The starting design is a 78-residue minibinder that lies across a run of loops and short strands on a bacterial Holliday junction resolvase, an enzyme that cuts four-way DNA junctions. Every structure and every effect on binding described here comes from computation, and none has been measured.

Target sequence: MTNSRDKGARNERAWASYCRQEGYTLTTRGCQFSGGPDSPDIATGDPELERIHFEVKSGKRINVWSAIAQAEKDRAVGRLAVCPLHRDYYDWIVAMPANDWFRMLRGDHLNNSTP

Starting binder sequence: PPPSAGLSKEERDDKAMDVMGAHLLKKARAAGEEITDADIRQQARDFYQDRGIPEPTEEQVEAAIAKFRKKLEVLKAQ

A model of the two together, with the target as the first chain:
Amino acid sequence: MTNSRDKGARNERAWASYCRQEGYTLTTRGCQFSGGPDSPDIATGDPELERIHFEVKSGKRINVWSAIAQAEKDRAVGRLAVCPLHRDYYDWIVAMPANDWFRMLRGDHLNNSTP
Amino acid sequence: PPPSAGLSKEERDDKAMDVMGAHLLKKARAAGEEITDADIRQQARDFYQDRGIPEPTEEQVEAAIAKFRKKLEVLKAQ
Repeated sequence: MTNSRDKGARNERAWASYCRQEGYTLTTRGCQFSGGPDSPDIATGDPELERIHFEVKSGKRINVWSAIAQAEKDRAVGRLAVCPLHRDYYDWIVAMPANDWFRMLRGDHLNNSTP
Repeated sequence: PPPSAGLSKEERDDKAMDVMGAHLLKKARAAGEEITDADIRQQARDFYQDRGIPEPTEEQVEAAIAKFRKKLEVLKAQ
């Protein structure tokens, strides 16, 4: 099996690239800081994405419930938890908590600026 | 529509570097630690990897490091 950290980094870059192809051109894999906890993420300057925590997962056997739990644990308050999921030879899909899906549908996450 | 409409590749790259710099500074501040030269070098390499250039030349890396250093100094002054 390929080194899982390197594979995770490749998939995070691929997701950021997908976002850029969708028009969110200021979105990139988050920089890693050596002096803090390992915290891979997606960094963005695109307002519609700033309120989304992306938890990118890849592989043949993704545990979606664990991915969602991780996204909910790591997200900043008020952000949607979204798990982009990738498997070789298949298109990207996303998974998210149902309540967050409705928050997104209504746009509620965009109206909640930092208090 | 996304605010990047009409931006040149150079302008998008420059703004992406701003985003990357701010993101790194945010993480360093959350940890209460200083950004090292190694962090900035890795950030420069990550910039090229995100653009499909996994093996940038040393000249390219040094140019990106210089840009990131300047951007970080501006951000720290705010």

The binder's N-terminal loop and the beginning of its first helix rest on target residues Gly23 to Leu26. Further along that helix, His23 and Lys27 reach the target's Asp41, while Leu24, Ala28 and Ala31 gather around its Phe33. The second helix touches target Ser34, Arg13 and Arg20. Each round mutates the best binder so far, called the parent sequence, and is judged against it.

The first round puts glutamine in place of both Arg12 and Ala16 in the binder's first helix, and the pair is predicted to boost binding. Gln12 rests on target Thr25, as the arginine does. Ala16 only grazes target Leu26, whereas Gln16 packs against Leu26 and Thr28 and hydrogen-bonds to the backbone of Thr27. The longer polar side chain plausibly fills unused space, although neither mutation is tested alone. Both enter the parent sequence.

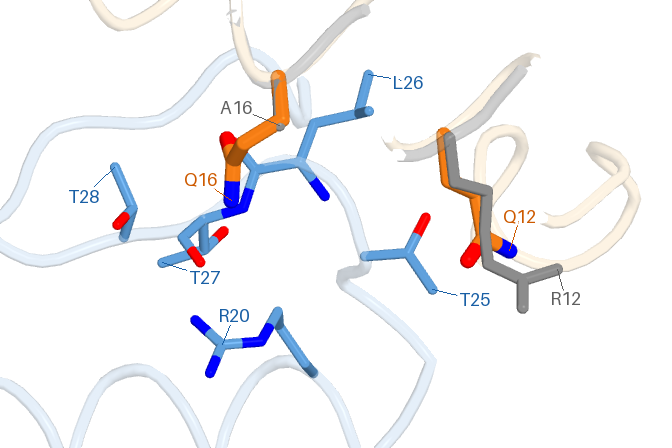
Glutamine in place of Arg12 and Ala16 near target Thr25 to Thr28, with old side chains gray, new ones orange and target residues blue. Throughout, dashed lines are the polar contacts of just the one model drawn; the text counts only contacts that most of the models share.

Next come asparagine in place of His23, in the first helix, and glutamine in place of Glu34, in the following loop. The predicted effect is positive. Asn23 keeps the histidine's hydrogen bond to target Asp41 and its packing on Ala43, and trades packing on Gly30 and Cys31 for a hydrogen bond to the Cys31 backbone. A compact amide seems well suited to bridging these polar groups. Position 34 only brushes target Phe33 with either residue. Both mutations are kept.

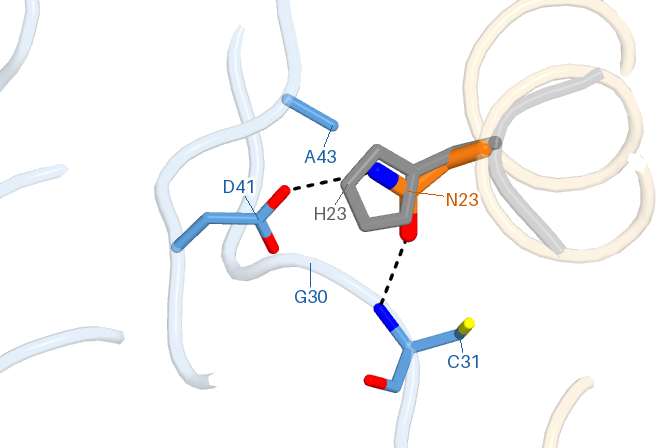
Asparagine in place of His23, with target Gly30, Cys31, Asp41 and Ala43.

Arginine in place of Lys27, together with methionine in place of Glu55, is predicted to destabilize the complex severely. Lys27 forms a salt bridge with target Asp41 and hydrogen-bonds to the backbones of Cys31 and Ser39. Arg27 retains the salt bridge but loses those hydrogen bonds, packing on Cys31 and Pro40 instead, and binder Asn23 lets go of Asp41. Loop position 55 has no lasting target contact, so the likelier cause is that arginine's broad, flat tip fits poorly where lysine's small amino group sits. The parent sequence stands.

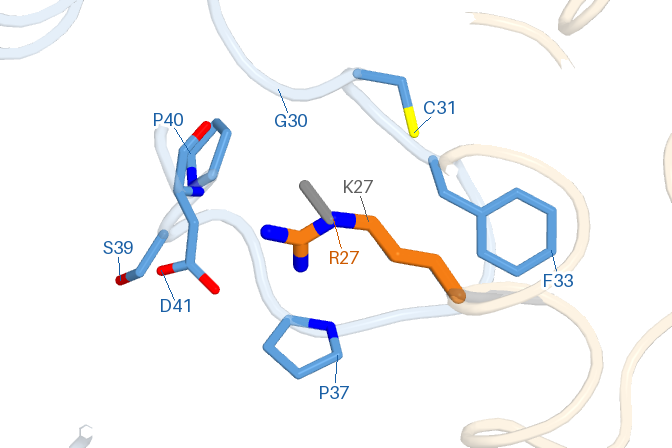
Arginine in place of Lys27, with target Cys31, Ser39, Pro40 and Asp41.

In the second helix, lysine in place of Asp39 and histidine in place of Gln49 are predicted to diminish binding. Asp39 hydrogen-bonds to both the side chain and backbone of target Ser34. Lys39 still touches Phe33 but bonds to the Gln32 backbone instead, as befits a donor replacing an acceptor. His49, meanwhile, loses the glutamine's contact with target Arg13. Either loss could matter, and neither mutation is retained.

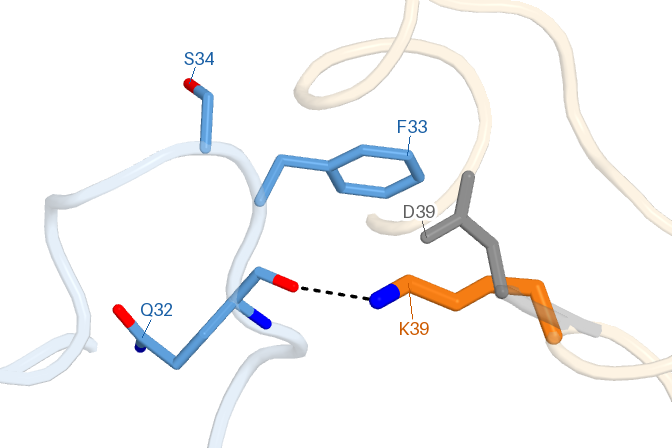
Lysine in place of Asp39, with target Gln32, Phe33 and Ser34.

With glutamine in place of Arg45 and phenylalanine in place of Glu55, predicted binding is essentially unchanged. Neither position, in the second helix and the loop after it, holds a steady target contact before or after. Binder Asp39 loses its bond to the target's Ser34 backbone at no evident cost. The parent sequence stays as it is.

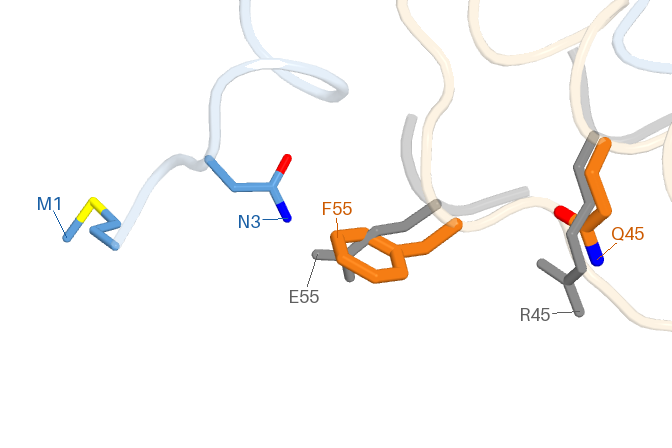
Glutamine in place of Arg45 and phenylalanine in place of Glu55, with target Met1 and Asn3.

The sixth round introduces arginine in place of Ser4 and leucine in place of Asp50, and the predicted effect is strongly negative. The variant cannot be placed on the target with confidence, so only the old contacts offer clues. Ser4, in the N-terminal loop, hydrogen-bonds to target Gly23, Thr25 and Asp46, in a niche that arginine may be too large to enter. Asp50, in the second helix, bonds through its side chain to target Thr28, which leucine cannot do. Both mutations are discarded.

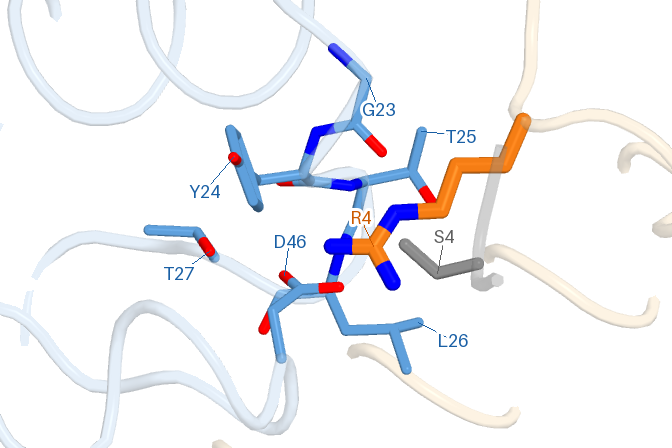
Arginine in place of Ser4, with the variant laid onto the earlier design's pose near target Gly23 to Thr27 and Asp46.

Phenylalanine in place of Asn23 and asparagine in place of Leu24 are predicted to diminish binding sharply. Again no reliable arrangement of the complex emerges. A phenyl ring cannot supply Asn23's hydrogen bonds to target Cys31 and Asp41, and asparagine is a poor substitute for leucine against Cys31 and Phe33. The pair probably reverses the polar and nonpolar pattern this stretch of helix needs, and it is dropped.

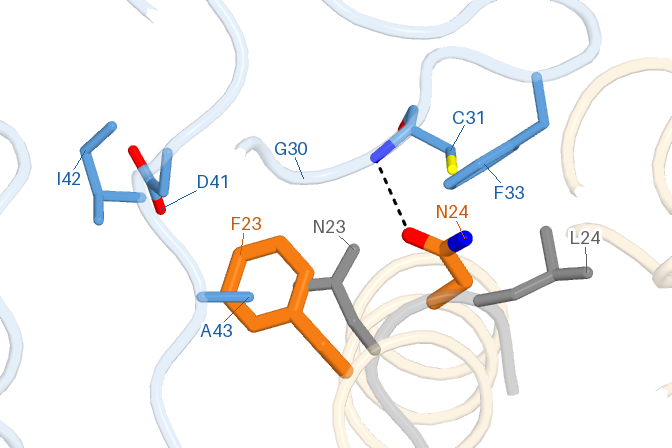
Phenylalanine in place of Asn23 and asparagine in place of Leu24, with target Cys31, Phe33, Asp41 and Ala43.

A single mutation, tyrosine in place of Ala5, is predicted to destabilize the complex. Alanine sits against target Gly23, whereas tyrosine finds no steady partner. The binder's N-terminal loop also rearranges: Pro3 gains contact with target Asp46 and Pro47, but Ser4 loses its hydrogen bond to Asp46, its backbone bond to Thr25 and its packing on Leu26. The ring seems too bulky for this close approach, and Ala5 remains.

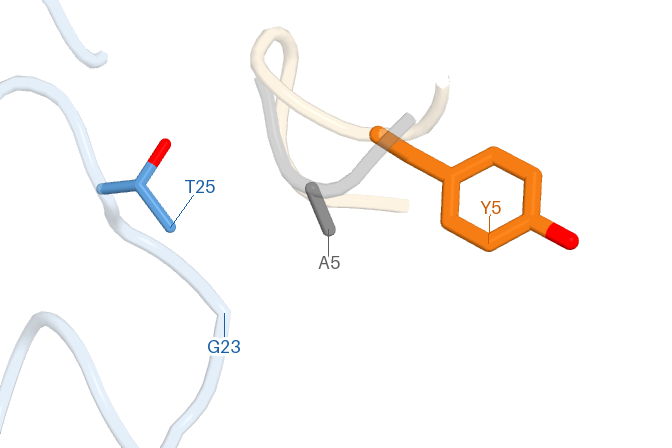
Tyrosine in place of Ala5, with target Gly23 and Thr25.

For leucine in place of Pro2 with arginine in place of Glu55, the predicted effect is negative. Leu2 covers target Gly23 and Tyr24 just as proline does, and position 55 still has no steady contact. Binder Ala5 slips off Gly23, perhaps because the loop is less rigid without proline, but the contacts do not clearly explain the result. Neither mutation is adopted.

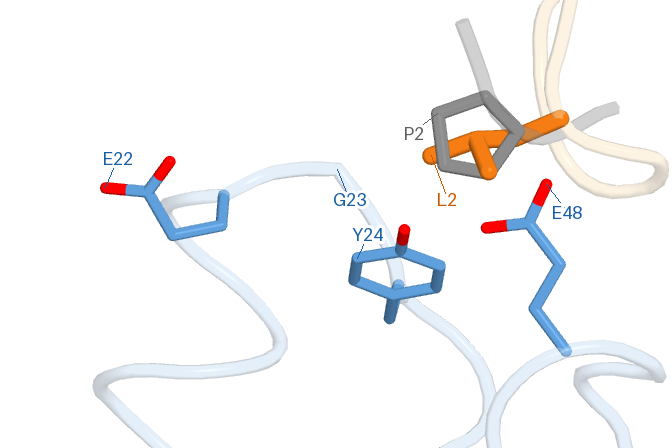
Leucine in place of Pro2, with target Glu22, Gly23, Tyr24 and Glu48.

Lysine in place of Leu24, on its own, is predicted to destabilize the complex greatly. The lysine still lies on target Cys31 and Phe33, but it brings a charge to a nonpolar patch. Elsewhere, binder Asn23 loses its bond to target Asp41, Gln16 its bond to Thr27, and Ala5 its contact with Gly23. Position 24 appears to need hydrophobic character as well as contact, and the parent sequence keeps its leucine.

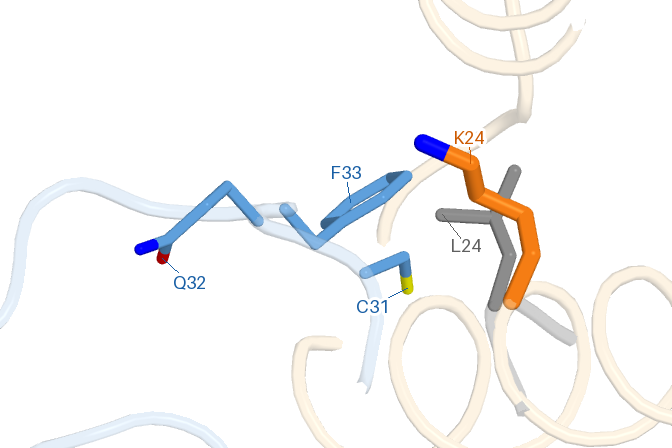
Lysine in place of Leu24, with target Cys31, Gln32 and Phe33.

One helical turn earlier, lysine in place of Met20 is predicted to boost binding. In the parent sequence, methionine scarcely reaches target Thr28. Lysine packs on Thr28 and Cys31 and hydrogen-bonds to the Arg29 backbone, so both its hydrocarbon stem and its amino group appear to be useful. Binder Asn23 settles onto target Gly30 and Cys31, while Gln16 moves its backbone partner from Thr27 to Thr25. Lys20 is carried forward.

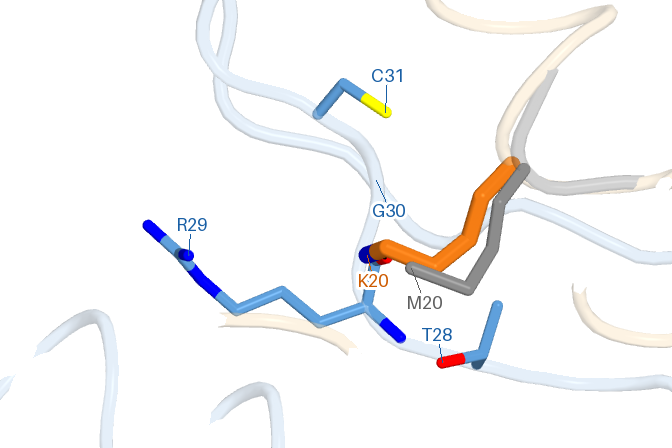
Lysine in place of Met20, with target Thr28 to Cys31.

Glutamine in place of this Lys20 has a negative predicted effect. Like methionine, it only skims target Thr28, and the Arg29 backbone bond disappears. Binder Gln16 also loses its hold on target Thr25 and Leu26. Polarity alone seems insufficient at position 20, where lysine's reach and charged tip probably matter. Lys20 stays.

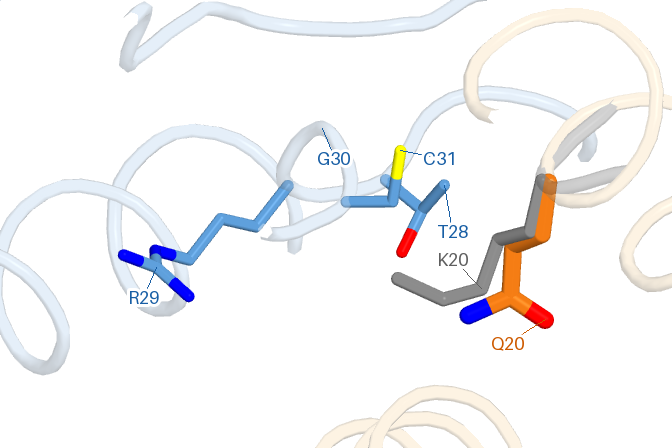
Glutamine in place of Lys20, with target Thr28 to Cys31.

Glycine in place of Asp18, in the first helix, and valine in place of Ala66, in the third, leave predicted binding about the same. Neither position engages the target with either residue, which fits the neutral result even though glycine tends to weaken helices. The mutations are not carried forward.

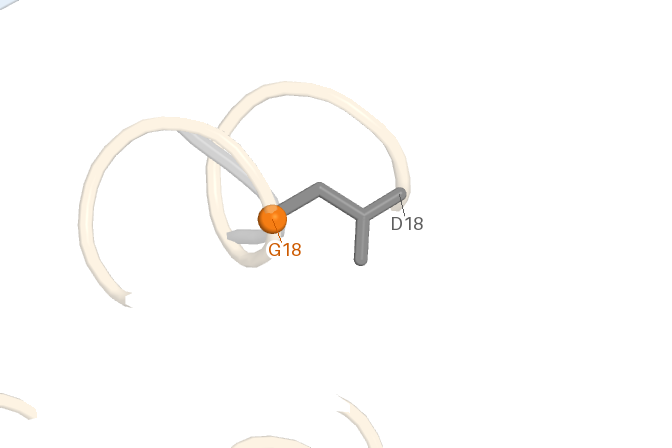
Glycine in place of Asp18, with no target residue close enough to be drawn.

The fourteenth round combines serine in place of Asn23 with tyrosine in place of Lys27, and is predicted to diminish binding greatly. Ser23 merely touches target Cys31, apparently too short to reproduce the asparagine's hydrogen bonds. Tyr27 packs on Cys31, Ser39 and Pro40 but makes neither lysine's backbone bonds nor its salt bridge. Target Asp41 thus loses both binder partners, and the new packing seems not to compensate. The parent sequence is retained.

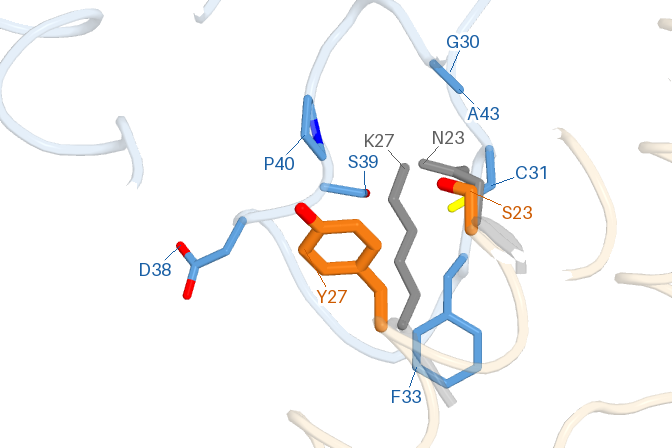
Serine in place of Asn23 and tyrosine in place of Lys27, with target Cys31, Ser39, Pro40 and Ala43.

Near the end of the first helix, lysine in place of Ala31 is predicted to destabilize the complex. It keeps the contact with target Phe33 and adds a salt bridge to Asp38. However, binder Asn23 loses its bond to Asp41 and its packing on Gly30, and Lys20 leaves Cys31. An exposed ion pair may be worth less than the central contacts it disturbs, and Ala31 remains.

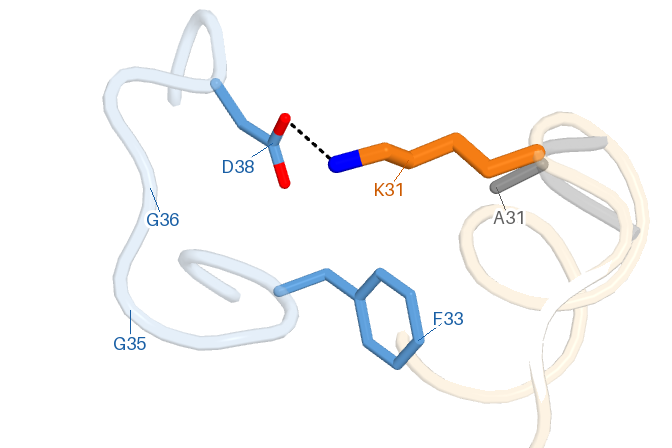
Lysine in place of Ala31, with target Phe33, Gly35, Gly36 and Asp38.

Alanine in place of Gln43 and aspartate in place of Gln49, both in the second helix, are predicted to stabilize the complex. Ala43 gives up a hydrogen bond to the target's Gln32 backbone and most of its contact with Cys31. Asp49 keeps the packing on target Arg13, adds a hydrogen bond to it from its own backbone, and forms salt bridges with Arg13 and Arg29. Matching this basic patch is the likely benefit, though the mutations are not separated, and binder Lys20 now lies near the like charge of Arg29. Both are kept.

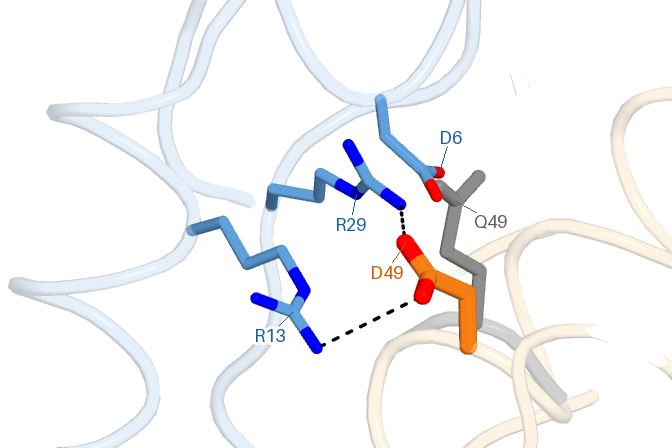
Aspartate in place of Gln49, with target Asp6, Arg13 and Arg29.

This variant is the best overall, with a confidently modelled interface and much stronger predicted binding than the start. Its new residues are Gln12, Gln16, Lys20, Asn23, Gln34, Ala43 and Asp49.

Final binder sequence: PPPSAGLSKEEQDDKQMDVKGANLLKKARAAGEQITDADIRQAARDFYDDRGIPEPTEEQVEAAIAKFRKKLEVLKAQ

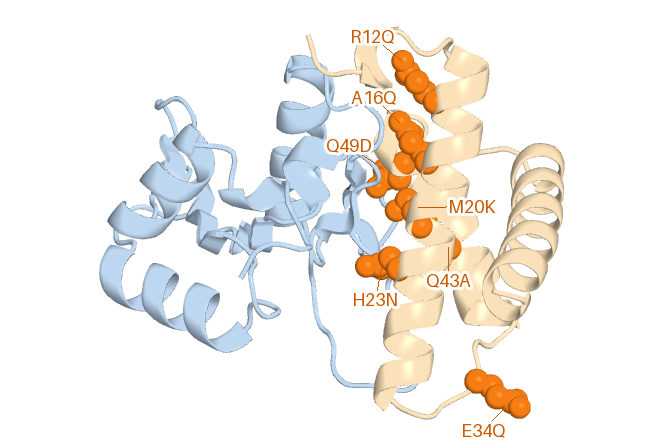
The final complex, with the target pale blue, the binder pale orange and side chains that differ from the start as orange spheres.

Against this target, the predictions favor a first helix that offers hydrogen bonds to exposed backbone: glutamine at binder position 16, lysine at 20, asparagine at 23 and lysine at 27, the last two also engaging target Asp41. Beside them, a hydrophobic Leu24 and a small Ala31 suit the region around target Phe33. The N-terminal loop fares best with small Ser4 and Ala5 against target Gly23 to Leu26. On the second helix, the favored design presents Asp39 to target Ser34, and Asp46, Asp49 and Asp50 to the basic patch of Arg13 and Arg29, although none of these aspartates is tested alone. The predictions argue against bulk at position 5, lysine at 24 or 31, and replacements at 23 and 27 that give up hydrogen bonds, even when packing or a salt bridge remains. Mutations away from the interface show no predicted benefit.